Designing an antibody Fv against a Robertkochia DUF2007 protein

The target is a DUF2007 domain-containing protein from Robertkochia, possibly a single domain of it: MSEASYEHLFTGSEVKVILLKEHLKKFDIIPVTRNESESGRVAGFAPAVFNQIQVFVHKDELEKSRAVLENLQHELDNLPQE

The starting Fv, numbered sequentially along each chain: VH: QVQLKQSDAELVKPGASVKISCKASGYSFTYYQIHWVKQKPEQGLDWIGYIWAGAGLIKYNEKFKDKVTLTADKSSSTASMHLNSLTSEDSAVYFCKRDGQENSYWGQGTTLTVSS VL: DILMTQSHKFMSTSVGDRVSITCKASQDVRNRLAWYQQKPGRSPKVLIYSGTSRATGVPDRFTGSGSGTDFTLTISNVQSEDLTDYFCQQRYSLPFTFGVGTKLELK

Predicted structure:
Amino acid sequence: MSEASYEHLFTGSEVKVILLKEHLKKFDIIPVTRNESESGRVAGFAPAVFNQIQVFVHKDELEKSRAVLENLQHELDNLPQE
Amino acid sequence: QVQLKQSDAELVKPGASVKISCKASGYSFTYYQIHWVKQKPEQGLDWIGYIWAGAGLIKYNEKFKDKVTLTADKSSSTASMHLNSLTSEDSAVYFCKRDGQENSYWGQGTTLTVSS
Amino acid sequence: DILMTQSHKFMSTSVGDRVSITCKASQDVRNRLAWYQQKPGRSPKVLIYSGTSRATGVPDRFTGSGSGTDFTLTISNVQSEDLTDYFCQQRYSLPFTFGVGTKLELK
């Protein structure tokens, strides 16, 4: 499938993205992820945007993926903010 | 079109068990959590727990953990709550609701009366 | 458990007035706060979710405000059908907890 068929679902820390992907997998939804922190990295320092990950799903799965995300919100809220 | 239809009111004796059902229609049942709420007349609401059929997850409020068992049947899109060892403290209206951002969909409620 | 406090069990008002109902959380619940309306013998109906967002079909006269621990539901231009019960719920941490409610009555 082409990347033009994928839409943004969520951006968050690595820990939050792992939890989200774990739940999406239970519904047979396998997202594509992109790590934003590499674009902002500075040599010799901890990345300012470390752990920022974008999550994308196929447009045909977007509504269902949003339902999963909505129902996961309280668990995401109780994870580290990164 | 989203509807949650609950089973009819129940009148039961102390010590018995009861099952309250919640049949969902108009949406993808397994993708949303079904939450259960207890409301005593003229009193506050207590969150009982949820079942998330598609994720295979169940969570209970510790207050109800030994009283309540939540189940779901994916093929009939029905969530059920089993209450055991009934006492007068269990007399209440019980609601199911589909969880989500707007939280807009509640069942009509099932009145349980526990009476000797 | 997070305690949700509505300081007034009853509030008196008149049709056309502006009234504010408050809800305080015992700890920070971010914006994870909902307001419900419940008429006698009916299921609760969500008015406000995420602290400030109006649910679909809810009139503009209902406004939610606040975040963290202090939340307010404001009803402008009160209508006769608004004279009923209102309660808040935090949806930040399990177990989700409700305020005991505020009954809005005719003065």

Every structure and binding effect described here is a computational prediction, not a measurement.

Is heavy-chain Y50I + heavy-chain G54N + light-chain R30Y expected to keep, gain or lose binding? It is likely to lose a great deal. In the parent, the best design so far, Y50 brushes target H74 and E75, G54 target K26 and F27, and R30 target D77 and Q81. The design has no reliable placement, and such faint contacts do not explain why.

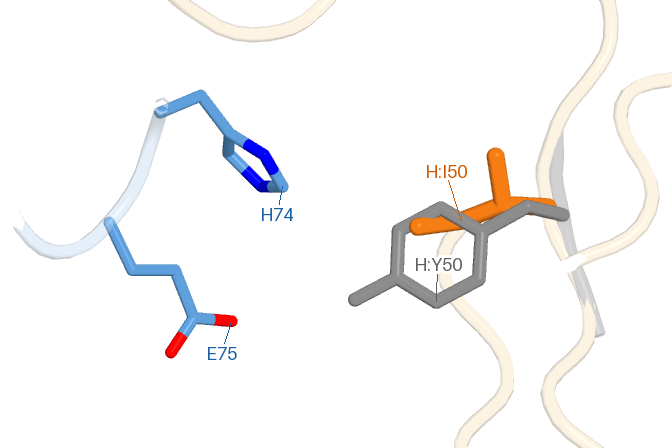
Heavy-chain Y50I laid onto the parent's pose by target H74 and E75, with the old side chain gray, the new orange and target residues blue. Here and below, any dashes link polar atoms that lie close in one sampled model; some don't hold up in repeat predictions, and the text doesn't count them.

Does heavy-chain G54S + light-chain R32N + light-chain Y92H at least match the parent? No, it is predicted to fall far short, with no dependable pose. The parent's R32 lies against target Q73 and forms a salt bridge with D77, while Y92 rests on target D77 and hydrogen-bonds through its backbone to N78. Neutral asparagine cannot supply that bridge, a plausible cost, though the three substitutions cannot be separated.

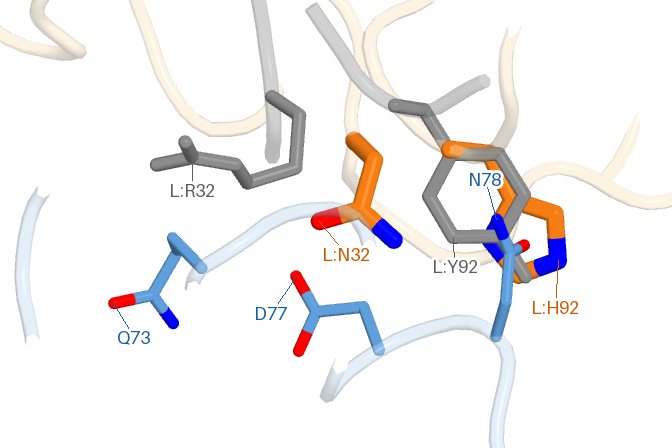
Light-chain Y92H and R32N with target Q73, D77 and N78.

Any binding penalty from heavy-chain Y31E? Yes, a predicted penalty. This CDR-H1 tyrosine lies against target F27 and K64. Glutamate keeps K64 and forms a salt bridge with it, but lets go of F27. Elsewhere, heavy-chain Y50 settles on target H74 and the heavy-chain A55 backbone hydrogen-bonds to target K26. The aromatic contact seems worth more than these gains.

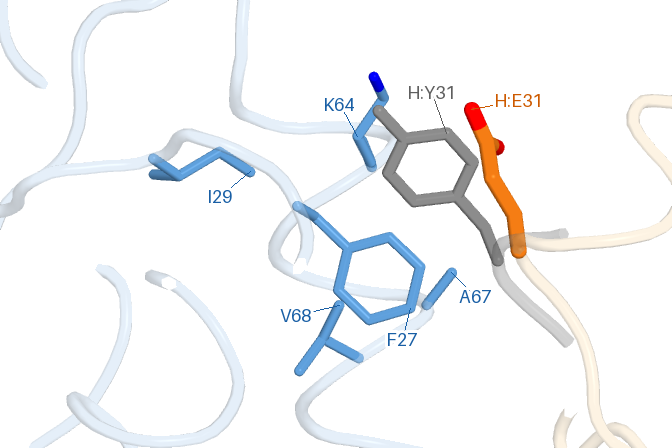
Heavy-chain Y31E with target F27, I29, K64, A67 and V68.

What should we expect of heavy-chain L57P? It is likely to keep about the same binding. This CDR-H2 leucine only grazes target H23 and K26, and proline makes no lasting contact, so there is apparently little to lose. The same heavy-chain Y50 and A55 contacts appear again, without an overall benefit. We keep the parent.

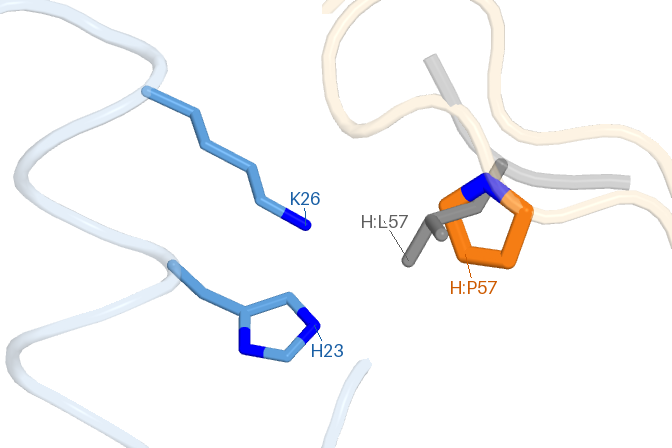
Heavy-chain L57P with target H23 and K26.

Does heavy-chain Y50Q + heavy-chain K59N + light-chain Y92S measure up to the parent? No, the prediction falls far short and finds no trustworthy pose. Y50 and K59 merely skim target E75, with Y50 also near H74. Serine removes the ring that Y92 sets against target D77, which may matter, but no substitution is isolated.

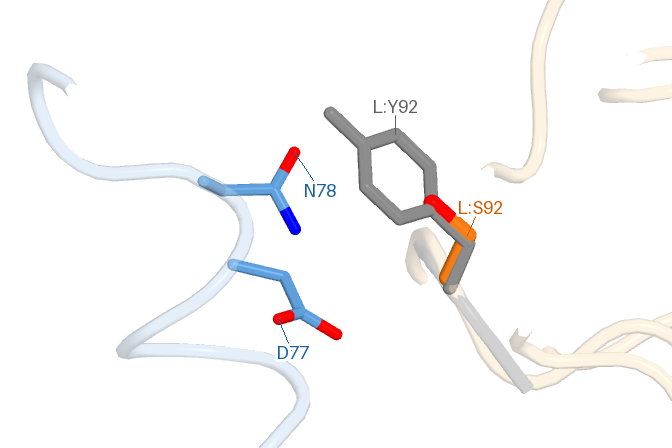
Light-chain Y92S laid onto the parent's pose by target D77 and N78.

Is there a cost to heavy-chain Y31K + heavy-chain L57I + light-chain L94G? Yes, a large predicted cost, and the placement becomes uncertain. Lysine puts a positive charge where Y31 meets target F27 and K64, and glycine deletes the leucine side chain resting on target H74. Either could hurt, while position 57 has already tolerated proline.

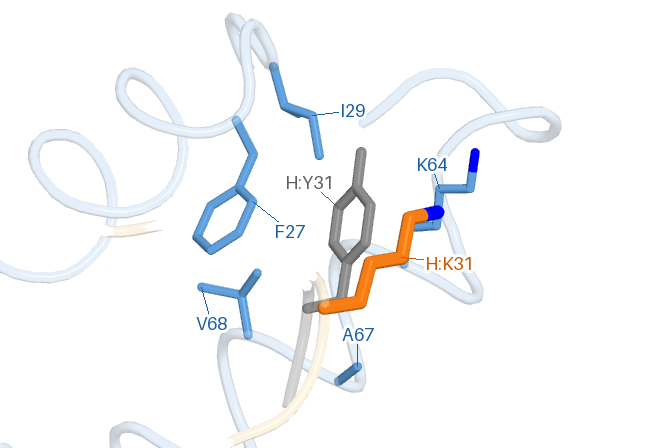
Heavy-chain Y31K laid onto the parent's pose by target F27, I29, K64, A67 and V68.

Would heavy-chain Q101I keep, gain or lose binding? It is likely to gain. The CDR-H3 glutamine lies against target E70 and hydrogen-bonds to it through the backbone. Isoleucine keeps both interactions and also reaches target Q73, perhaps because its branched, nonpolar shape fits the carbon stems of these polar side chains. Light-chain R30 gains a salt bridge with target D77, and light-chain R32 a hydrogen bond to target Q73. This design becomes the parent.

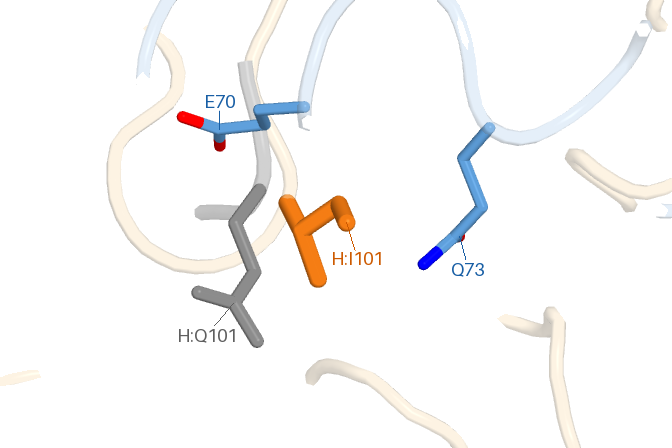
Heavy-chain Q101I with target E70 and Q73.

Is heavy-chain D99T at least as good as this parent? Yes, it is predicted to roughly match it. The CDR-H3 aspartate hardly meets target N71, whereas threonine sits against it and makes a hydrogen bond. The added contact brings no evident benefit, so D99T is not carried forward.

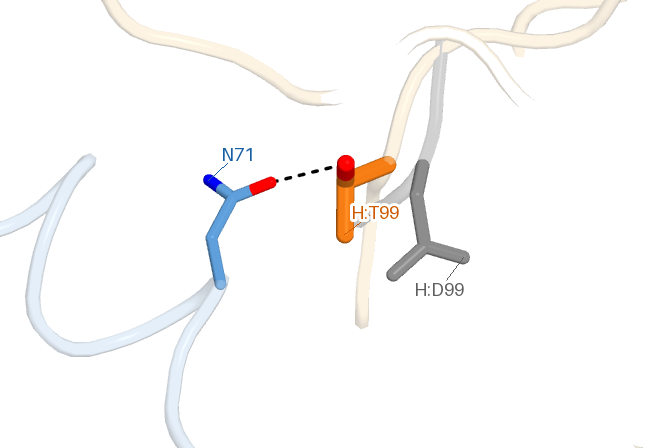
Heavy-chain D99T with target N71.

Does heavy-chain Y31R carry a penalty? Yes, a large one in the prediction. Arginine loses target F27 and sets its positive charge beside that of target K64. The recently gained light-chain R30 salt bridge and R32 hydrogen bond also vanish. Glutamate and arginine both abandon F27, suggesting that the ring matters, and repulsion may explain why arginine costs more.

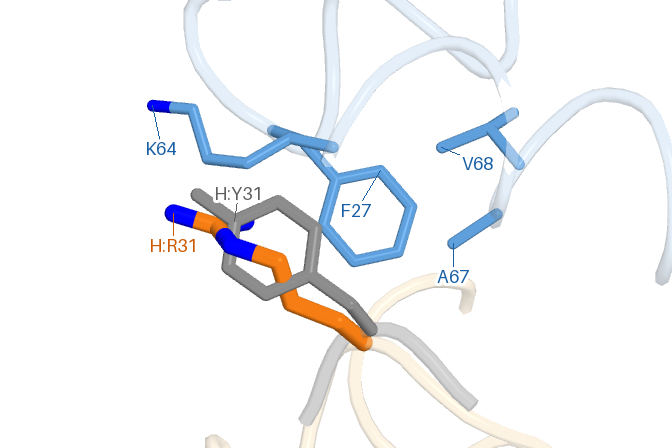
Heavy-chain Y31R with target F27, K64, A67 and V68.

How is heavy-chain Y31R + Q33L + G100S expected to fare? It is likely to lose much of its binding, and no convincing pose emerges. Q33 nestles against target N71, with hydrogen bonds involving each residue's backbone, and leucine has no polar side chain to offer there. G100 scarcely reaches target E70. Since Y31R is so costly alone, we cannot judge its companions.

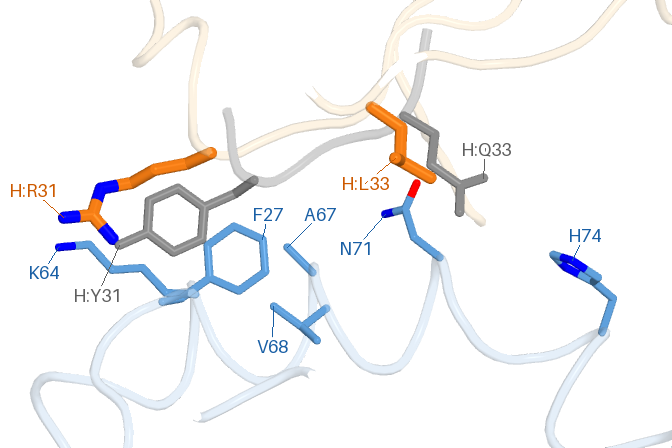
Heavy-chain Y31R and Q33L laid onto the parent's pose by target F27, K64, A67, V68, N71 and H74.

Does heavy-chain T30K + heavy-chain E102K + light-chain Y92F clear the parent's bar? Yes, and it is predicted to surpass it. Phenylalanine keeps the tyrosine's contact with target D77 and backbone hydrogen bond to N78, and now also lies against N78. K30, like threonine, just brushes target F27, while K102 gives up a faint contact with target E70. Light-chain R30 adds a hydrogen bond to the target D77 backbone, and light-chain R32 loses its bond to Q73.

Closer packing may help, as may extra positive charge near an acid-rich helix, but we cannot divide the credit. All three substitutions pass into the parent.

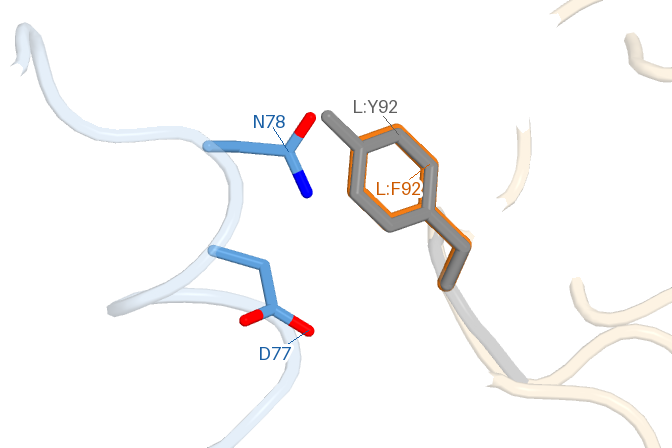
Light-chain Y92F with target D77 and N78.

Any price to pay for light-chain S93G? None is predicted, and no bonus either. Serine and glycine both sit at the fringe of target N78, so this CDR-L3 hydroxyl seems dispensable. The parent stays.

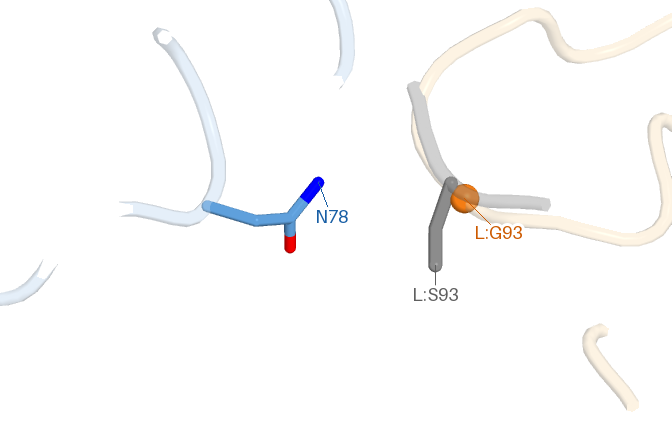
Light-chain S93G with target N78.

Which way does binding go with heavy-chain K30R + heavy-chain G54F + light-chain R30S? It is likely to drop steeply, and the pose shifts. The new heavy-chain arginine forms a salt bridge with target D28, while F54, for all its bulk, only skirts target K26 and F27, as glycine did. Light-chain serine loses the arginine's salt bridge and hydrogen bond with target D77. That loss is a reasonable suspect, though the other substitutions may contribute.

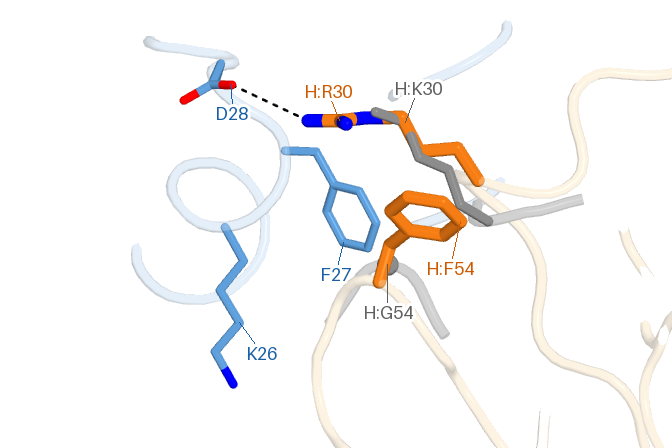
Heavy-chain K30R and G54F with target K26, F27 and D28.

Can heavy-chain Y50Q + heavy-chain A55F + light-chain F92R hold the parent's level? No, it is predicted to fall far below, with no credible placement. In this parent, Y50 rests on target H74, A55 on target F27, and F92 on target D77 and N78. The design removes two contacting rings and puts a large one where alanine fitted. Lost packing or crowding could be responsible.

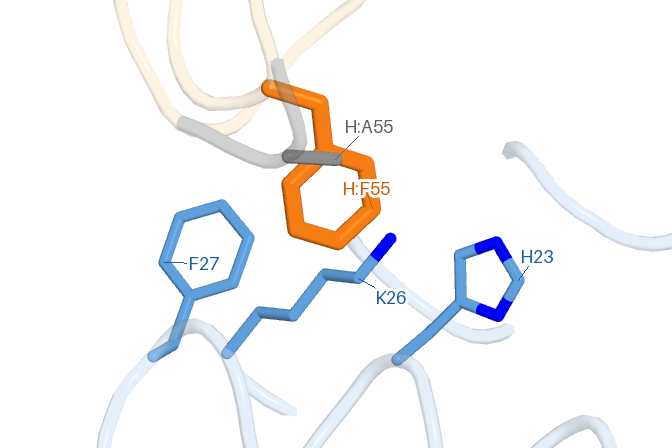
Heavy-chain A55F with target H23, K26 and F27.

Any binding penalty from heavy-chain D99H? None; the prediction is a bonus. In this parent, the aspartate only grazes target E70. Histidine lies against target N71, and heavy-chain I101 regains contact with target Q73. Threonine also removed the charge and reached N71 without a gain, so the ring's shape may be what helps, although the two parents differ. D99H is carried forward.

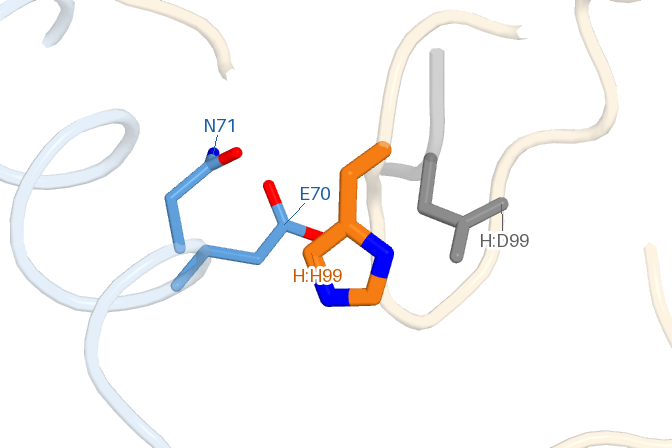
Heavy-chain D99H with target E70 and N71.

The best design combines heavy-chain T30K + D99H + Q101I + E102K with light-chain Y92F. It has a confidently modelled interface and is predicted to bind far better than the starting Fv: VH: QVQLKQSDAELVKPGASVKISCKASGYSFKYYQIHWVKQKPEQGLDWIGYIWAGAGLIKYNEKFKDKVTLTADKSSSTASMHLNSLTSEDSAVYFCKRHGIKNSYWGQGTTLTVSS VL: DILMTQSHKFMSTSVGDRVSITCKASQDVRNRLAWYQQKPGRSPKVLIYSGTSRATGVPDRFTGSGSGTDFTLTISNVQSEDLTDYFCQQRFSLPFTFGVGTKLELK

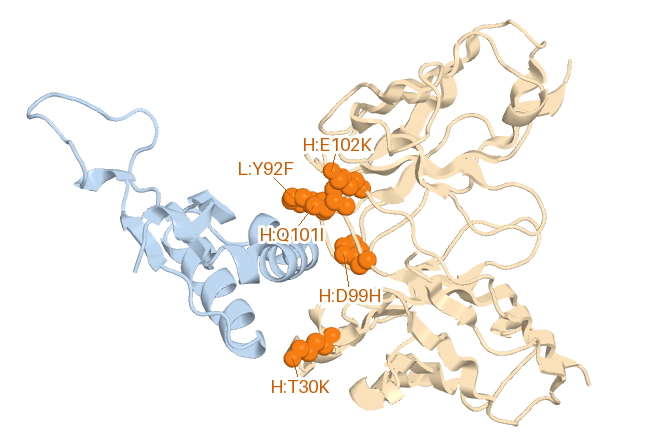
The final complex, with the target pale blue, the binder pale orange and side chains that differ from the start as orange spheres.

What, then, does this target want? The predictions favor an aromatic patch over its helices, with heavy-chain Y31 on target F27 and K64, heavy-chain Y32 on target A67, and small heavy-chain A55 beside target F27. Heavy-chain W52 spans target H23, F27, V68, N71 and L72, though neither it nor Y32 is ever varied. At target N71, the favored design offers heavy-chain Q33 for hydrogen bonding and H99 for packing, with nonpolar heavy-chain I101 against target E70 and Q73.

On the light chain, the predictions favor positive R30 and R32 at target D77, even with R30 near target K16, an aromatic F92 across target D77 and N78, and hydrophobic L94 and F96 on target H74. Heavy-chain 57 and light-chain 93 appear tolerant. The clearest thing to avoid is replacing heavy-chain Y31 with a charged residue, especially a positive one. Removing either light-chain arginine or replacing heavy-chain Y50 also looks risky, although that evidence comes only from combined substitutions.